Designing a minibinder against a YbaY family lipoprotein

The binder covers a patch of beta strands and neighbouring loops on a YbaY family lipoprotein from Variovorax. This surface mixes nonpolar side chains with polar and charged ones.

Target: MTGTVAYRERIALDPAAEVVVQLLDVSRMDAPSTVLAEQRFKADGRQPPFAYELKADAARIDPRMRYAVSARISRGEQLLFINDTQYSVLTQGNGTSANLVLVRVTQSPR

Starting binder, 83 residues: QEEEEEEEKLLTREEALEILDIMESFPSYSLAKEAGEEVLEESPEMTVGEFVKLINKRLALKEASFFRHTFLNVLRAVRARRQ

Backbone model:
């Protein structure tokens, strides 16, 4: 599974900022989603879009279940960007790639 | 003990309000703050998981599991800053 992570703001990331991309099973309404695959990498002076590749065991994909890709960008403990929409993949007529557009997390100084 | 996750821990009112302020700025979740404030008025103390469940019920969210995922990531960021 492949794709890109981007955001619309004209904000350069600290090279040490970390991009985390996860493949989730989002089928259960009242339980935590299950992470099936994950990639982590540093921005390292790159600009969006950031390419990603998630490697998941195809044998674990159930066509009756729902799967989504999520991503976030953090610098240390500060969350900078996250997707606020579900990007469905793999099943239910969805493909094997997703290009995520993240939203900026407005910091609460409180 | 299989469950010992963040969802089993108690959520403070101050944590809840901070998370809701952040999520209100997200285009998809602009109504979450009002719903969460109503839940807090009805039940002053509850676990993280129950709080999210009650908000999902009030908003009738179609993608409830994804909302939970997003909420937990914001919660983790809030808690990390408070240490």
């Amino acid at each position: 599974m492949t794709g890109t992570v981007a955001y619309r703001e004209r904000i350069a990331l600290d090279p040490a900022a970390e991009v985390v991309v996860q493949l989730l099973d989002v089928s259960r309404m009242d339980a935590p989603s299950t992470v099936l695959a994950e990639q982590r990498f540093k921005a390292d002076g790159r600009q969006p879009p950031f390419a990603y590749e998630l490697k998941a065991d195809a044998a674990r994909i159930d066509p009756r279940m729902r799967y989504a890709v999520s991503a976030r960008i953090s610098r240390g403990e500060q969350l900078l960007f996250i997707n606020d929409t579900q990007y469905s993949v793999l099943t239910q007529g969805n493909g094997t790639s997703a290009n995520l557009v993240l939203v900026r997390v407005t910091q609460s100084p409180r | 003990q299989e469950e010992e996750e963040e969802e089993e821990k108690l959520l403070t009112r101050e944590e809840a309000l901070e998370i809701l302020d952040i999520m209100e700025s997200f285009p998809s979740y602009s109504l979450a703050k009002e719903a969460g404030e109503e839940v807090l008025e009805e039940s002053p103390e509850m676990t993280v998981g129950e709080f999210v469940k009650l908000i999902n019920k009030r908003l009738a969210l179609k993608e409830a599991s994804f909302f939970r995922h997003t909420f937990l990531n914001v919660l983790r960021a809030v808690r990390a800053r408070r240490q």

All structures and binding effects here are model predictions, and experiments might show otherwise. Each mutant is made from the working design, the best so far, and ranked against it.

1. With E18D in helix 2 and S65G in helix 5, the mutant ranks higher. Binder D18 meets the target's R110, a suitable partner for an acid, where E18 had no steady contact. G65 trades serine's contacts with target V26 and R28 for a backbone hydrogen bond to target S33. Either edit could be responsible, and both enter the working design.

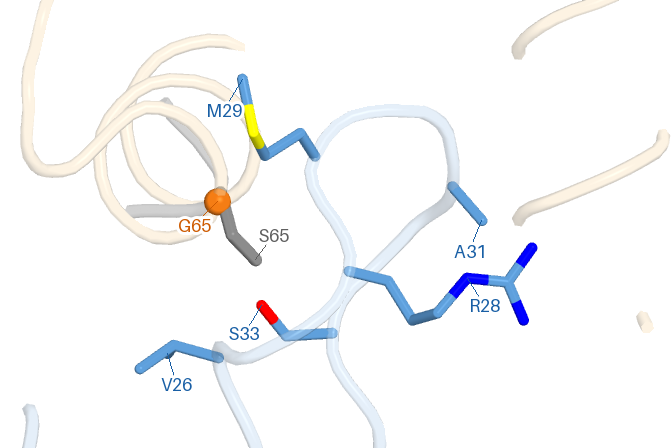
S65G near target V26, R28 and S33, with the old side chain gray, the new one orange and target residues blue. Dashes in these pictures mark polar contacts in a single prediction; the text follows the consensus of the predictions, so the two can differ.

2. D18N and I22A, both in helix 2, rank far lower. Neutral N18 lets go of target R110, and the salt bridge from binder D21 to that arginine disappears too. Isoleucine only grazed target V105 and T106, and alanine grazes just T106. Lost charge pairing is plausible, though the smaller side chain may also matter.

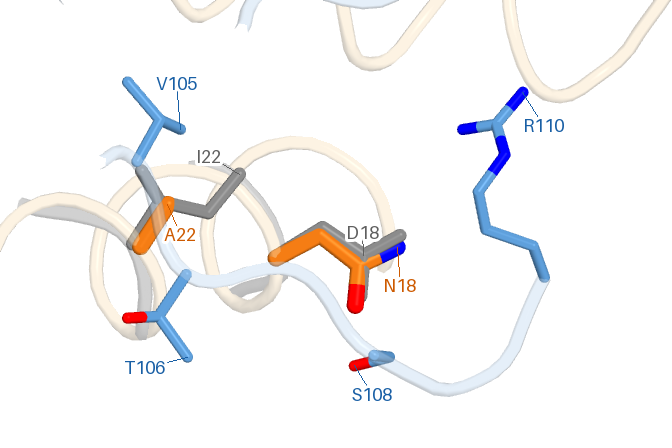
I22A and D18N with target V105, T106, S108 and R110.

3. F66Y and A80E, in helix 5, give a far lower rank. Phenylalanine lay along target N83 to Q86; tyrosine adds hydrogen bonds to N83 and reaches target S70, but leaves D84. Binder position 80 touches target E77 before and after, now setting acid beside acid. Repulsion or a poorly accommodated hydroxyl could outweigh the new bonds.

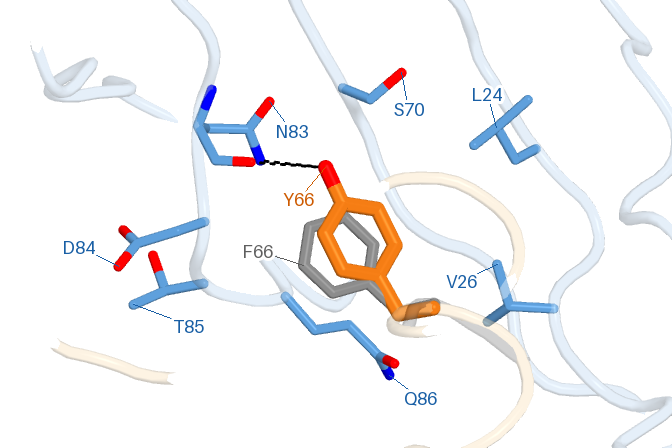
F66Y with target S70 and N83 to Q86.

4. The helix 5 edits F66T and R81M rank lower. Threonine, small and polar, keeps none of the ring's steady contacts. Binder R81 skimmed target Q107 and S108, whereas methionine lies against target E77, Q78 and L79. The whole binder shifts, and its E3 and E4 leave target P32, so the cost is hard to assign.

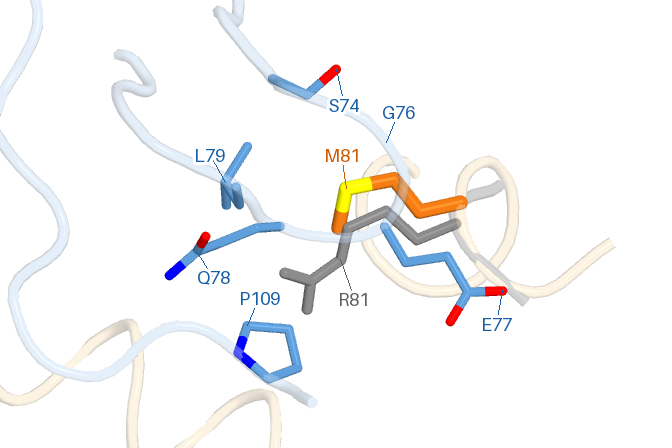
R81M near target E77, Q78 and L79, with the old binder laid onto the new pose.

5. Pairing the loop edit Y29F with F66Y ranks far lower. Either ring at binder position 29 rests against target D84, and Y66 again hydrogen-bonds to target N83. Two large drops now share this tyrosine, which suggests that its hydroxyl is unwelcome, although neither mutant isolates it.

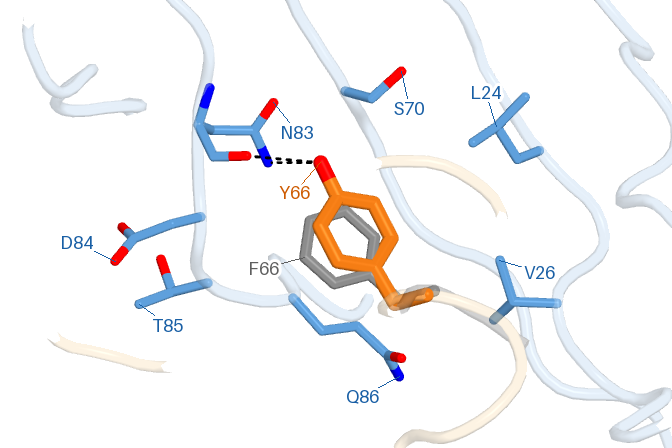
F66Y beside target S70, N83, D84, T85 and Q86.

6. F66L alone ranks higher and is carried forward. Leucine keeps target T85 and Q86 while releasing N83 and D84. Elsewhere, binder T70 gains target I82 and binder A77 eases off target L79. A medium nonpolar side chain may seat helix 5 better than a ring, while filling space that threonine cannot.

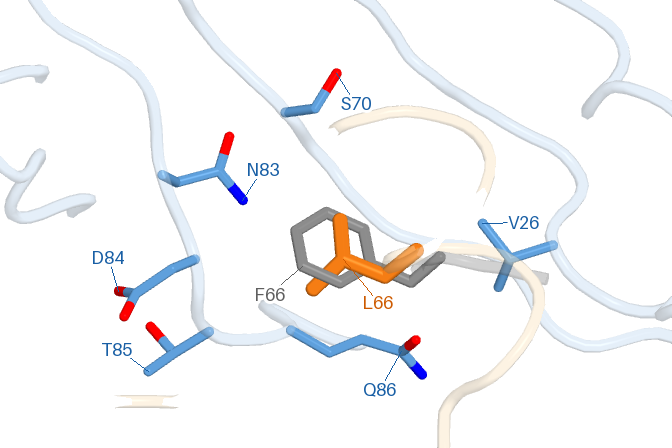
F66L with target N83, D84, T85 and Q86.

7. E3D in helix 1 and S25A in helix 2 lift the rank higher, and both join the working design. The shorter acid still meets target P32, which binder L72 now touches as well. A25 gives up serine's hydrogen bond to target T106. Better packing around the proline or alanine's preference for helices might explain the gain.

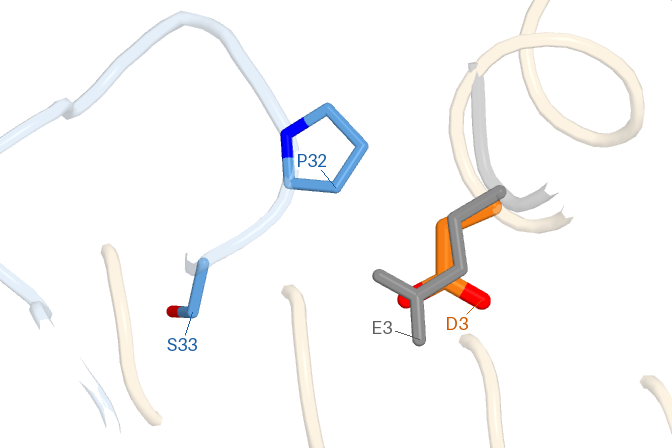
E3D beside target P32 and S33.

8. A60G in a loop and R82M in helix 5 leave the rank about the same. Neither position holds a steady target contact before or after. Binder H69 gains a hydrogen bond to target Q22 without evident benefit, and the working design stays.

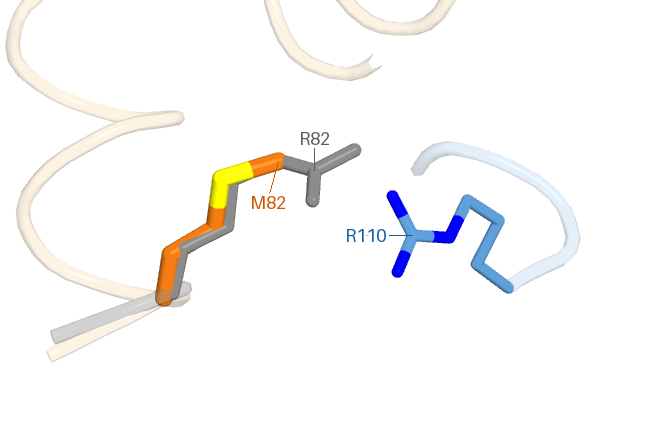
R82M with target R110.

9. N73Q, in helix 5, ranks about level and is not kept. The longer amide still lies against target R72 and I82 but loses asparagine's hydrogen bond to R72. That bond appears dispensable when the packing remains.

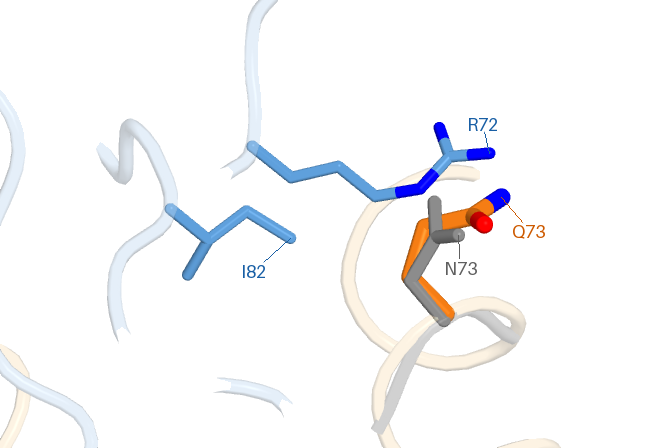
N73Q with target R72 and I82.

10. The loop edits Y29F and E63D rank lower. Binder position 29 still touches target D84, and position 63 still touches target Q86. One edit removes a hydroxyl and the other shortens an acid, but the contacts do not explain the drop.

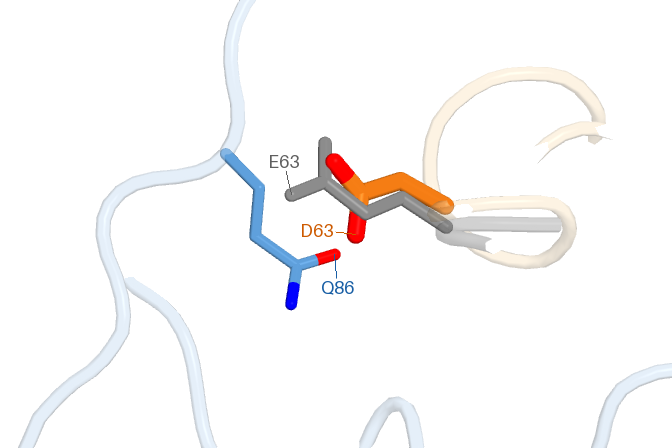
E63D beside target Q86.

11. E7Q in helix 1 and A77G in helix 5 make little difference to the rank, and neither is retained. Glutamine keeps target P32, and its amide, able to donate a hydrogen bond, forms one to the backbone of target D30. Glycine loses alanine's faint contact with target L79.

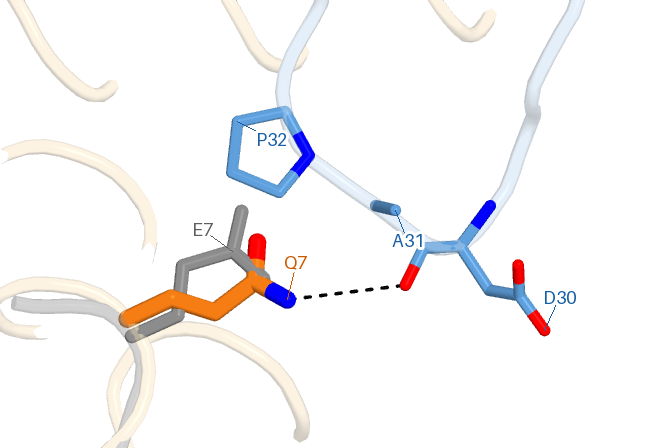
E7Q with target D30, A31 and P32.

12. With D3N in helix 1 and L72M in helix 5, the design ranks lower. Binder N3 stays against target P32, but the more flexible M72 loses leucine's contact with it. Reduced nonpolar cover of the proline is a possible cause, as is the missing charge at position 3.

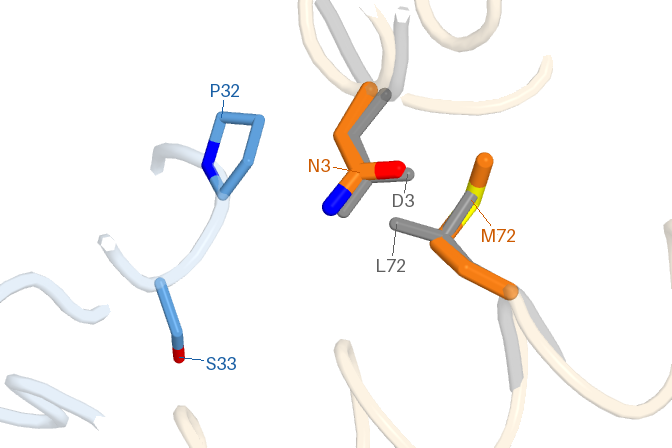
D3N and L72M near target P32 and S33.

13. The loop edit S28I and the helix 5 edit H69A rank far lower. Serine hydrogen-bonded to the backbone and side chain of target D84, while histidine touched target L24 and bonded to target S70. Neither new side chain can hydrogen-bond. The mutant cannot be placed reliably on the target, so its contacts are unknown.

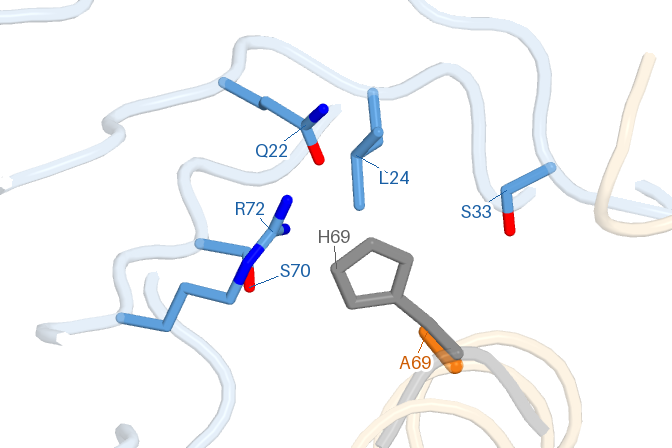
H69A with target Q22, L24, S70 and R72.

14. S28R in the loop, with R81S in helix 5, ranks lower. Binder R28 keeps its backbone hydrogen bond to target D84 but loses those made by serine's hydroxyl, and forms no salt bridge despite the opposite charges. Binder S81 drops arginine's hydrogen bond to target Q107. Either loss could count.

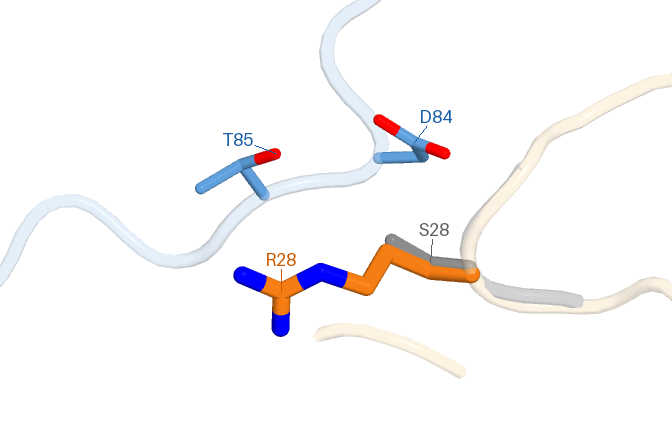
S28R beside target D84 and T85.

15. The rank holds about steady with the loop edit F26L and R81A, which are not adopted. Of the ring's partners, target I82, D84, V103 and V105, leucine keeps only I82. Alanine loses the bond to target Q107. Both losses seem tolerable, which points toward S28R as the cost in the previous mutant.

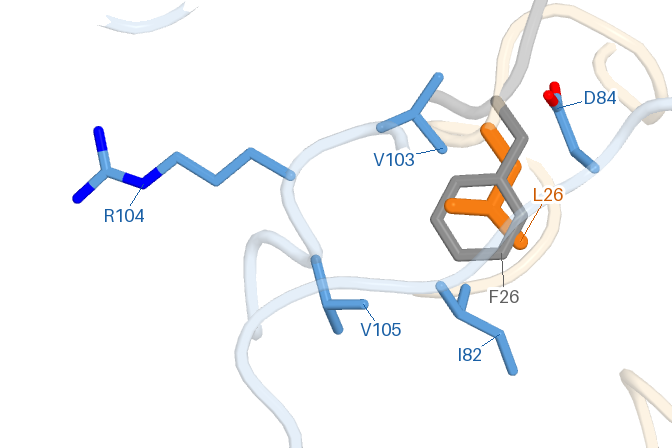
F26L with target I82, D84, V103 and V105.

16. E7F in helix 1 and P27N in the loop send the rank far lower. Binder F7 still meets target P32, though binder L72 no longer does. N27 exchanges proline's contact with target V103 for a backbone hydrogen bond to target D84, and binder S28 loses a bond to that aspartate. Proline's rigidity may hold the serine in place, but the bulky F7 could also contribute.

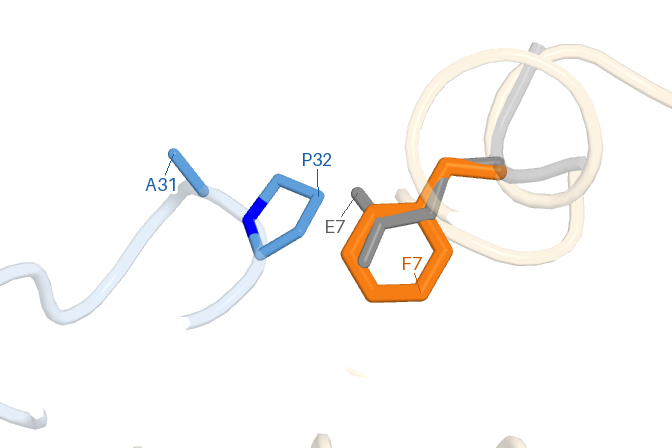
E7F beside target A31 and P32.

17. On its own, S28V ranks far lower. Valine, branched and without a hydroxyl, hardly reaches target D84 and makes none of serine's hydrogen bonds. Binder Y29, T70 and L72 also lose their respective contacts with target D84, I82 and P32. This small polar residue appears to anchor much of the interface.

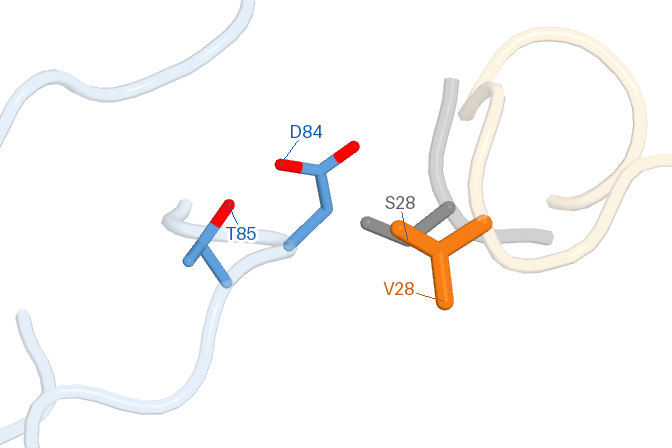
S28V with target D84 and T85.

18. A77S, in helix 5, ranks about the same and is set aside. Alanine only brushed target E77 and L79, whereas serine hydrogen-bonds to the L79 backbone. At the edge of the site, such a bond may merely replace one to water.

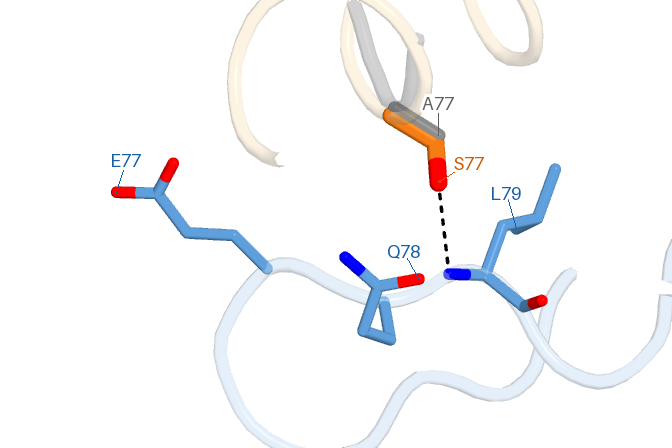
A77S with target E77, Q78 and L79.

19. F26Y in the loop and R68P in helix 5 rank far lower. Binder R68 had bonded to the backbone of target M29 and touched target D30 and A31. No reliable bound arrangement emerges for the mutant. Proline probably disrupts the helix, and tyrosine may bring a hydroxyl into the largely nonpolar patch that F26 covered.

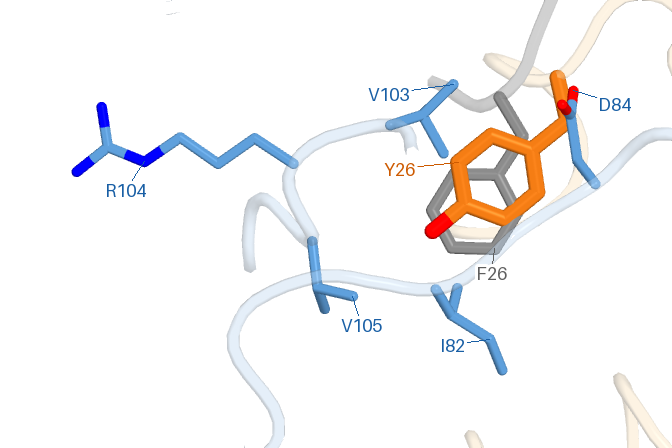
F26Y with target I82, D84, V103 and V105.

The best design overall is mutant 7, carrying E3D, E18D, S25A, S65G and F66L. It ranks far higher than the start, and its interface is predicted with confidence.

Final binder: QEDEEEEEKLLTREEALDILDIMEAFPSYSLAKEAGEEVLEESPEMTVGEFVKLINKRLALKEAGLFRHTFLNVLRAVRARRQ

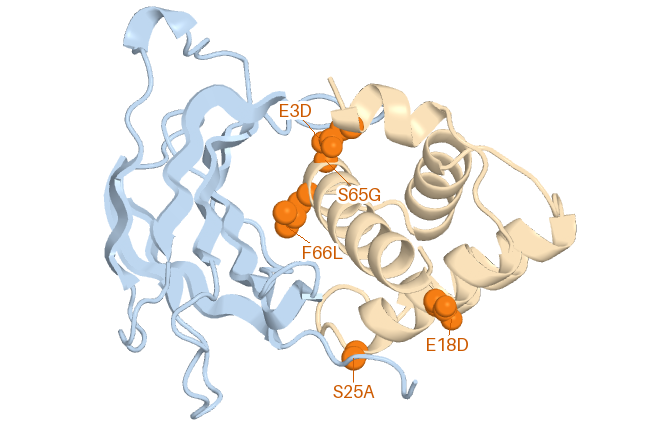
The whole final complex, with the target pale blue, the binder pale orange and side chains that differ from the start as orange spheres.

The predictions most clearly favor serine at binder position 28, hydrogen-bonded to target D84, and leucine at position 66, against target T85 and Q86. Binder position 26 covers the nonpolar patch around target I82, where phenylalanine or leucine seems to serve. On evidence from paired edits, the predictions also favor keeping binder P27 against target V103, H69 by target L24 and S70, R68 along the target's M29 loop, L72 on target P32, and an acid at position 18, near target R110.

They disfavor valine at binder position 28, and probably other bulky residues there, along with tyrosine or threonine at 66 and proline within helix 5. Hydrogen bonds added from positions 7 and 77 bring no evident gain, so the fit around target D84 to Q86 deserves attention first.